Interviewer: A tyrosine stands out on the helical face of this target, an AAA family ATPase from the Terrabacteria group. The binder is an antibody Fv, numbered sequentially along each chain.

Target: MSHGESFFRIAESQFRGNGLYFLDEPEAALSPQRQLALLRKICMCVKNGAQFFIVTHSPILLGIPYAQILSFDEDGIHVTEYEDTDSYLVTSLFINRREYILKQILEDEQSYN

Starting design: VH: QVQLVQSGAEVKKPGSSVKVSCKASGGNLVDVRTSWVRQAPGQGLEWMGWILVLTSKTNYAQKFQGRVIITADESSNTAYMELNSLKSEDTAVYYCAKLMVKFKALGENVKLIKSVIWGQGTMVTVSS VL: DIVLTQTPLSLPVSLGDQASISCRSSQSTLDIFGINPLHWYLQKPGQSPKLLIYKASKRYSGVPDRFSGSGSGTDFTLKISRVEAEDLGVYFCSQHLRGYRYTFGAGTKLELK

Predicted complex (target, then binder):
Amino acid sequence: MSHGESFFRIAESQFRGNGLYFLDEPEAALSPQRQLALLRKICMCVKNGAQFFIVTHSPILLGIPYAQILSFDEDGIHVTEYEDTDSYLVTSLFINRREYILKQILEDEQSYN
Amino acid sequence: QVQLVQSGAEVKKPGSSVKVSCKASGGNLVDVRTSWVRQAPGQGLEWMGWILVLTSKTNYAQKFQGRVIITADESSNTAYMELNSLKSEDTAVYYCAKLMVKFKALGENVKLIKSVIWGQGTMVTVSS
Amino acid sequence: DIVLTQTPLSLPVSLGDQASISCRSSQSTLDIFGINPLHWYLQKPGQSPKLLIYKASKRYSGVPDRFSGSGSGTDFTLKISRVEAEDLGVYFCSQHLRGYRYTFGAGTKLELK
């Protein structure tokens, strides 16, 4: 059983509504559909009074409505908008401009070598 | 090197409309967001709104809500700002500023490089 | 809205002088993570504004080390250790505090005596 599937099974059985939860990259090894299922479960628990602190790189989980997003860099911690996250930018641009981005990163062989 | 070129100066009568264009050319950058800021003569900068190019989502300053329309044409890397029902106090230099990005392979890693680039400004004069 | 008050509005200097420009905010820009989203721009004659300092004290890429920013909360200062001809123009502070309208100071014109 993979780490991501074990975590998902625990989350399904442990989240009850209210409570304080800390999740560290809970999207690991989850398909996009599984990440949406996790998002849905989190949102239902929050509606019932739960609070979550989530460390994630997932553009799906970062999209949880009403969540405050914190960005960590060498200057410290600051609040950011969903559309300003690197996860959102990289993912949305790759999906929408796939060939353009592939050209940029694959035709840059000189800087690689 | 990327340049933003705005449309030329305009003289307008009160009650009319103006539409200013902002085109990015050169370089290998992708247009992500265009913001519009104006500067009335002798005054500071005033934010008007922005558009997210991929989704066309807009956010307008309350002062301009209902009078401003910001649009983008992804295929030409051009954004537009239209201001309706012009008044003499709308006389200003109108600037666009674009958040543009590119990806660069650096060894075994890929970096997202962000740049904020400003246009040259467009003078709009509203006089009767 | 957060009002930014710059002083002085005009700062006559000789080349090689040290220059100091103040920006005072009508309310604290310090967020709960200790970050001030207060930025400094230079607008040279006939040009658009260019970013110099972000987050109160961080120099933007390519900005000479003679420029420094300091301050926190409501009081911020931009210093130029040795003014050069290319530094002449109008300096603006700007605040980007989360979730609200961005505002700019009125500007400080750095000019030759």
């Amino acid at each position: 059983m993979s780490h991501g599937e074990s975590f998902f099974r625990i989350a399904e059985s442990q989240f009850r509504g209210n409570g304080l939860y800390f999740l560290d990259e809970p999207e690991a090894a989850l398909s996009p559909q599984r990440q949406l299922a996790l998002l849905r479960k989190i949102c239902m628990c929050v509606k019932n009074g739960a609070q979550f602190f989530i460390v994630t790189h997932s553009p799906i989980l970062l999209g949880i409505p009403y969540a405050q997003i914190l960005s960590f860099d060498e200057d410290g911690i600051h609040v950011t908008e969903y559309e300003d996250t690197d996860s959102y930018l990289v993912t949305s641009l790759f999906i929408n401009r796939r060939e353009y981005i592939l050209k940029q990163i694959l035709e840059d062989e000189q800087s690689y070598n | 090197q990327v340049q933003l070129v705005q449309s030329g100066a305009e003289v307008k009568k009160p009650g009319s409309s103006v539409k200013v264009s902002c085109k990015a050319s050169g370089g290998n950058l992708v247009d992500v967001r265009t913001s519009w800021v104006r500067q009335a003569p002798g005054q500071g900068l005033e934010w008007m709104g922005w558009i997210l190019v991929l989704t066309s989502k807009t956010n307008y300053a309350q002062k301009f809500q209902g009078r401003v329309i910001i649009t983008a044409d992804e295929s030409s890397n051009t954004a537009y700002m239209e201001l309706n029902s012009l008044k003499s106090e709308d006389t200003a230099v109108y600037y666009c500023a674009k958040l543009m990005v590119k990806f660069k392979a650096l060894g075994e890693n890929v970096k997202l490089i962000k740049s904020v680039i400003w246009g040259q400004g467009t003078m709009v004069t509203v006089s009767s | 809205d957060i009002v930014l008050t710059q002083t002085p509005l005009s700062l006559p200097v000789s080349l090689g002088d040290q220059a100091s420009i103040s920006c005072r905010s009508s309310q604290s820009t310090l967020d709960i993570f200790g970050i001030n989203p207060l930025h400094w721009y230079l607008q040279k004659p006939g040009q658009s504004p260019k970013l110099l300092i972000y987050k109160a004290s961080k120099r933007y890429s390519g900005v000479p080390d003679r420029f420094s920013g300091s301050g926190s909360g409501t009081d911020f200062t931009l210093k130029i250790s040795r003014v050069e001809a290319e530094d002449l123009g109008v300096y603006f502070c700007s605040q980007h505090l989360r979730g609200y309208r961005y505002t700019f100071g009125a500007g400080t014109k750095l000019e030759l005596k």

How do they meet?

Designer: That tyrosine, the target's Y100, lies against CDR-H1. VH also covers the hydrophobic L89, V90, L93, I101 and I105 and forms salt bridges with E83, D84 and D86, while VL sits on the strands around I77 and V79. Every structure and outcome here is predicted, not measured. Binder residues carry VH or VL, and the rest are the target's.

Interviewer: How does VH N28I/F103A/A105H compare with the reference, our starting design?

Designer: It probably underperforms it. In the reference, VH F103 in CDR-H3 packs against V90, L93 and I101, VH N28 hydrogen-bonds through its backbone to Y100 and Q104, and VH A105 only grazes the target. The variant has no reliable pose. Removing the ring plausibly empties a hydrophobic contact, but any of the three substitutions could contribute.

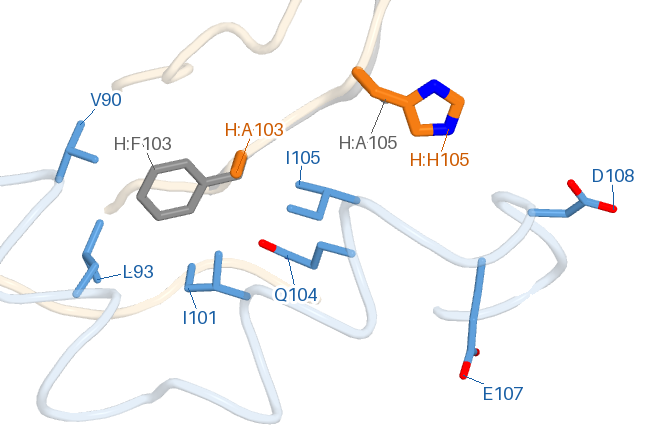
VH F103A/A105H near V90, L93, I101 and I105, with old side chains gray, new ones orange and target residues blue. Here and below, any dashes link polar atoms that lie close in one sampled model; some don't hold up in repeat predictions, and the text doesn't count them.

Interviewer: Would I regret ordering VH V30I/L99K?

Designer: No, predicted binding improves, and this becomes the reference. In CDR-H1, isoleucine's extra carbon extends the packing from Y100 to I101. In CDR-H3, lysine replaces a leucine that had no lasting contact and forms a salt bridge with D84. Both suit their surroundings, so the credit stays with the pair, despite VH L29 losing a backbone hydrogen bond to Y100.

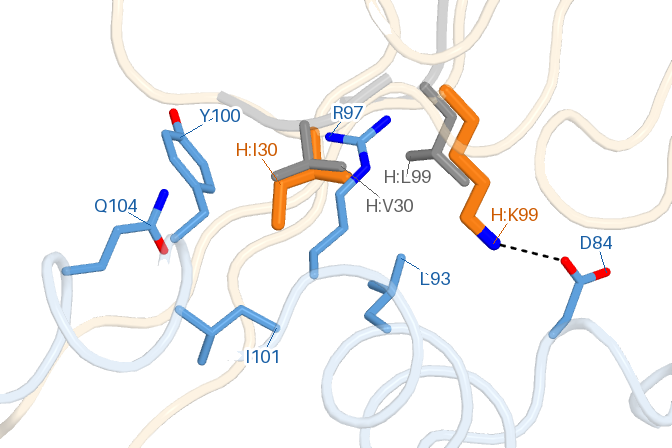
VH V30I/L99K with D84, Y100 and I101.

Interviewer: Your verdict on VL F33V/I35N?

Designer: Predicted to be beneficial, so both CDR-L1 substitutions carry forward. The phenylalanine rests on L70 and I77 in the reference, and the smaller valine reaches V79 too. Asparagine turns a glancing contact into a hydrogen bond with the backbone of I77. VL K55, K58 and R98 also gain hydrogen bonds, suggesting that VL settles better against the strands.

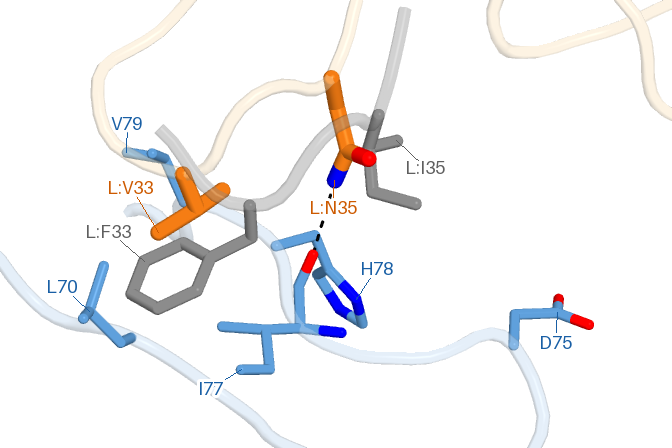
VL F33V/I35N beside L70, I77, H78 and V79.

Interviewer: Should I prioritize VH F103Y with VL R98K?

Designer: No, predicted binding falls. Tyrosine keeps the hydrophobic contacts and adds I105, but trades the backbone hydrogen bond to Q104 for a bond to V90's backbone. In CDR-L3, lysine loses all the arginine's contacts, including a salt bridge with E81, though its neighbors pick up E81. A hydroxyl may be costly in that hydrophobic patch, but either substitution could be responsible.

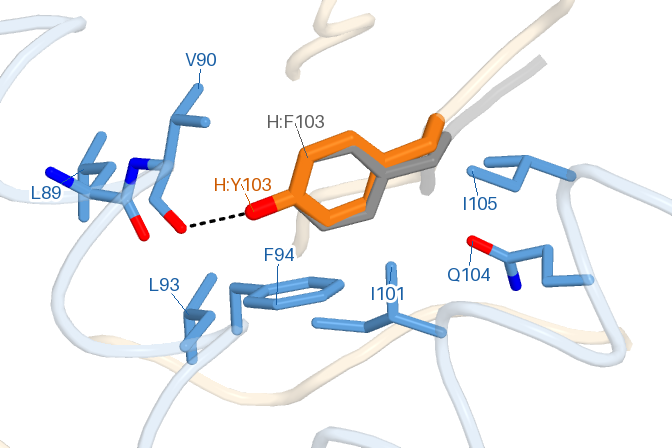
VH F103Y among V90, L93, I101, Q104 and I105.

Interviewer: Would VH L29D/G107R with VL K58E hurt the binder's grip?

Designer: No, modelled binding holds about steady, and the reference stays. Both VH positions only brush the target before and after. In CDR-L2, glutamate gives up the lysine's hydrogen bond to D75's backbone, so that bond seems dispensable here. Elsewhere VH L112 gains D86 and VH V110 loses I105.

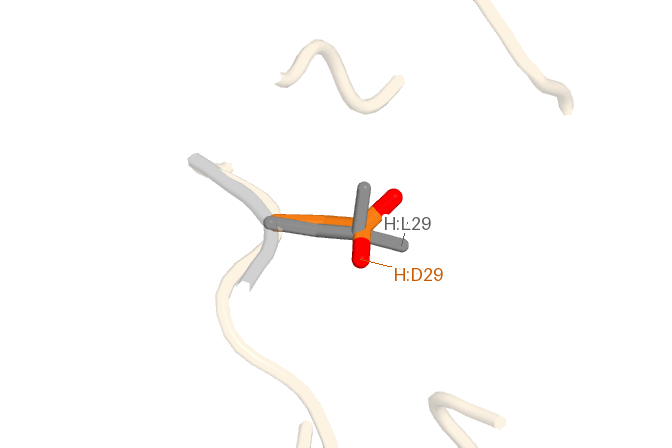
VH L29D, with no target residue close enough to draw.

Interviewer: Does VH N28T/L29P bind less or more avidly than the reference?

Designer: About equally, by prediction, so it isn't kept. Threonine retains the backbone hydrogen bond to Q104 and adds one to Y100, while proline loses only a faint touch on Y100. Since VH position 28 bonds through its main chain, the side chain may have some freedom.

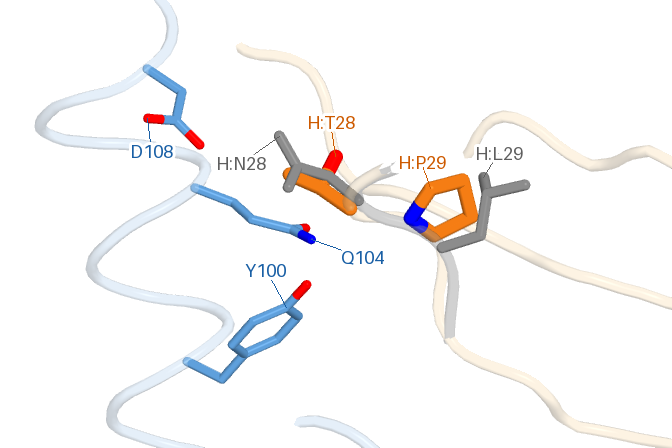
VH N28T/L29P near Y100 and Q104.

Interviewer: How does VH L54N/F103K measure up?

Designer: It probably underperforms the reference by a wide margin. VH L54 in CDR-H2 normally lies against S92, L93 and N96, and VH F103 covers L93 too. With both replaced, no trustworthy pose emerges. Putting an amide and a charge on that hydrophobic surface is a likely cause, though their shares are unknown.

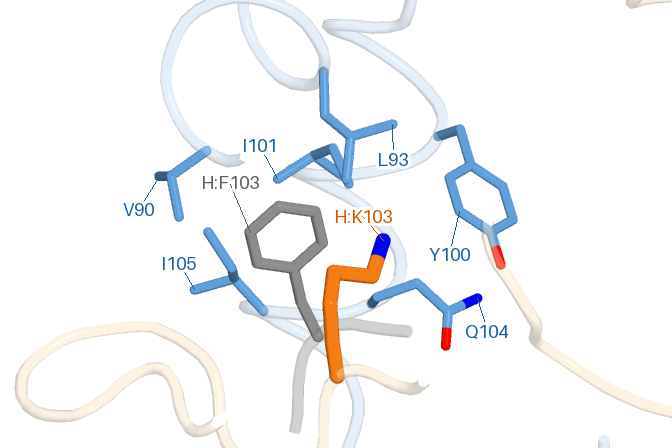
VH F103K with V90, L93 and I101.

Interviewer: Is VH K114R with VL R98E an order I'd regret?

Designer: Not really; expected binding is about unchanged, and the reference stands. Arginine in CDR-H3 preserves the salt bridge with D86 and adds a hydrogen bond to D84's backbone. The VL glutamate loses the contacts with A67, V79 and E81, while VL Y100 picks up E81 and D84. Gains and losses may cancel.

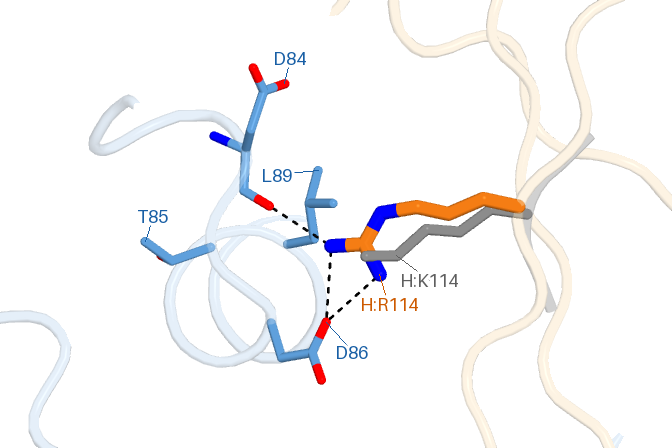
VH K114R next to D84 and D86.

Interviewer: And the verdict on VH L29F with VL R98L?

Designer: Neutral in the prediction, so neither is adopted. Phenylalanine skims Y100 just as leucine does. The VL leucine still packs against V79 and E81, but cannot make the salt bridge or the hydrogen bond to A67's backbone. That salt bridge again looks optional.

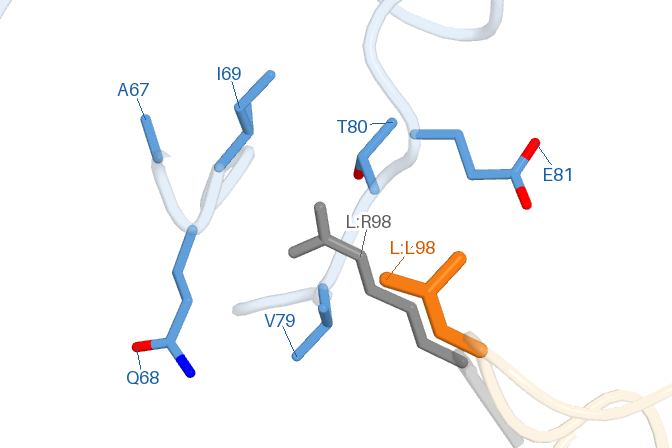
VL R98L near A67, V79 and E81.

Interviewer: Does VH I30V/L52P/K57R with VL N35R deserve priority?

Designer: No, computed binding drops. Valine keeps Y100 but lets go of I101. In CDR-H2, proline loses the leucine's packing on E83, and arginine fails to keep the lysine's salt bridge there, despite having the same charge. The VL arginine hydrogen-bonds to the backbones of D75 and I77, adding the former. The VH losses presumably outweigh that, though none is tested alone.

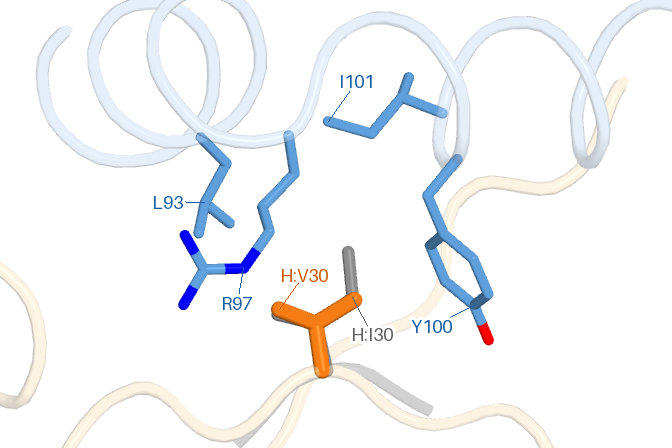
VH I30V beside Y100 and I101.

Interviewer: Would VH K102R with VL R98E weaken the hold on the target?

Designer: No, predicted binding stays about level, and the reference is unchanged. Either basic residue at VH 102 only grazes Q104. The VL glutamate again sheds the arginine's contacts, and VL Y100 again packs against E81, perhaps compensating.

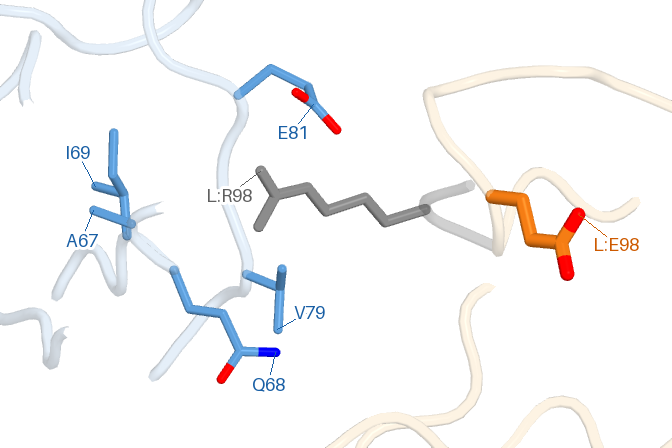
VL R98E with A67, V79 and E81.

Interviewer: Less or more avid with VH L54H/F103Y?

Designer: Far less avid, according to the prediction. Histidine keeps L93 but loses S92 and N96. Tyrosine retains the phenylalanine's contacts and adds I105, which VH V110 loses. These modest shifts don't explain so large a drop. Both designs containing VH F103Y fare worse, which casts suspicion on the hydroxyl without isolating it.

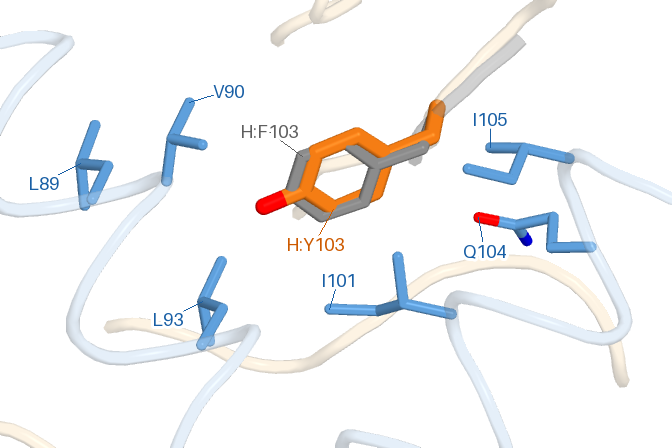
VH F103Y against V90, L93, I101 and I105.

Interviewer: How would you evaluate VH L29G with VL L97Q/G99N/Y100H?

Designer: It probably outperforms the reference, and takes its place. CDR-L3 engages at two positions that had no stable contact: VL N99 hydrogen-bonds to E81 through its backbone, and VL H100 hydrogen-bonds to D84. VL R98 loses its bond to A67, VL Q97 stays free of the target, and VH G29 remains marginal. Offering hydrogen bonds to this acidic stretch is a plausible reason, but the four substitutions arrive together.

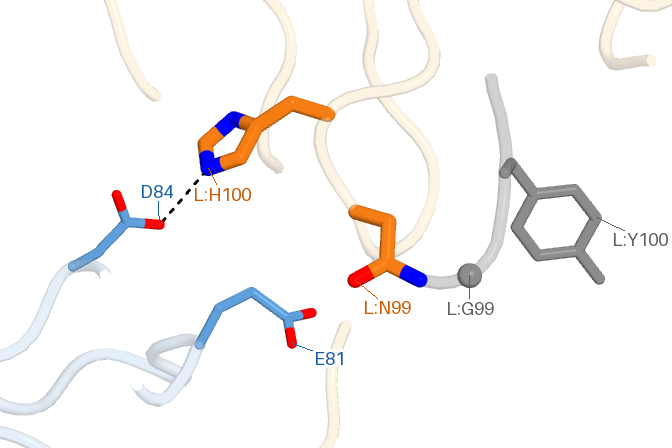
VL G99N/Y100H near E81 and D84, with the old binder laid onto the new pose.

Interviewer: Would I regret ordering VH V53P/K102R with VL R98E?

Designer: No, binding is predicted to improve, and all three are kept. The contacts hardly explain it. VH position 53 has no steady contact either way, VH R102 only brushes Q104, and VL E98 replaces a salt bridge with a like charge near E81. VH I30 does gain packing on R97. Proline might stiffen CDR-H2, and the other two substitutions are neutral together in the earlier design, but CDR-L3 has changed since, so proline can't take sole credit.

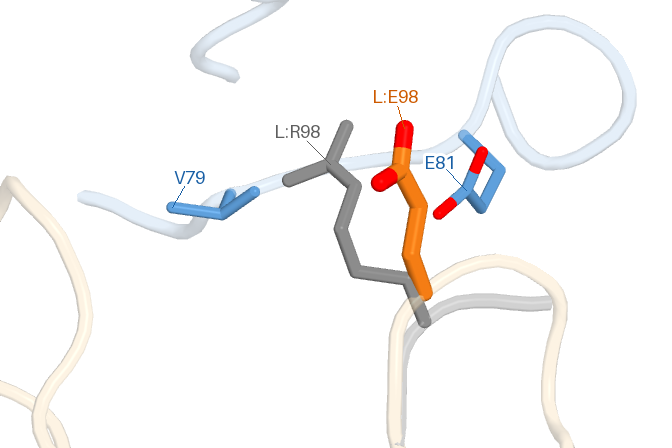
VL R98E beside V79 and E81.

Interviewer: What's the verdict on VH L54Q/S56G/S115K with VL N99G?

Designer: Predicted neutral, so the reference stays. Glutamine swaps the leucine's packing on S92 and N96 for hydrogen bonds and rests on L93, so a polar residue can fit here. VH positions 56 and 115 remain without steady contacts, and VL glycine keeps the backbone bond to E81. The framework residue VH E74 loses a salt bridge with R97.

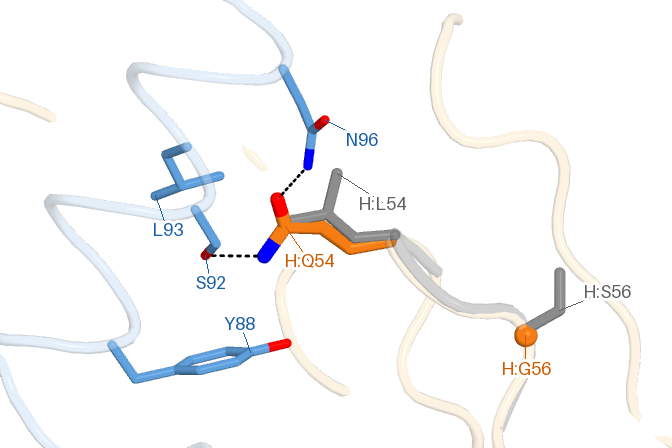
VH L54Q/S56G near S92, L93 and N96.

Interviewer: Which design comes out best overall?

Designer: The one carrying VH L29G/V30I/V53P/L99K/K102R and VL F33V/I35N/L97Q/R98E/G99N/Y100H. Its predicted binding is far better than the start's, with a confidently modelled interface.

Final design: VH: QVQLVQSGAEVKKPGSSVKVSCKASGGNGIDVRTSWVRQAPGQGLEWMGWILPLTSKTNYAQKFQGRVIITADESSNTAYMELNSLKSEDTAVYYCAKKMVRFKALGENVKLIKSVIWGQGTMVTVSS VL: DIVLTQTPLSLPVSLGDQASISCRSSQSTLDIVGNNPLHWYLQKPGQSPKLLIYKASKRYSGVPDRFSGSGSGTDFTLKISRVEAEDLGVYFCSQHQENHRYTFGAGTKLELK

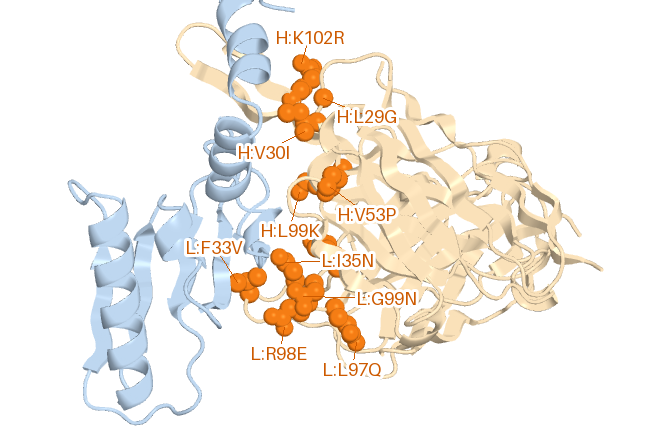
The whole final complex, with the target pale blue, the binder pale orange and side chains that differ from the start as orange spheres.

Interviewer: So what does this target want from a binder?

Designer: The predictions favor hydrophobic cover for its helices: phenylalanine at VH 103 over V90, L93 and I101, isoleucine at VH 30 against Y100 and I101, and leucine at VH 112 on L89 and V90. At VH 54, leucine or glutamine appears to suit S92 and N96.

For the acidic stretch, they favor positive charges, with VH K57 at E83, VH R33 and K99 at D84, and lysine or arginine at VH 114 for D86, joined by VL H100 bonding to D84. On the strands, they favor a compact hydrophobic residue at VL 33 and a hydrogen-bond donor at VL 35. VH 29 and VL 98 tolerate varied side chains.

They argue against replacing VH F103, since every design that does so ranks lower, although always alongside other substitutions. With the same caveat, avoid asparagine or histidine at VH 54, and avoid giving up the CDR-H2 contacts with E83.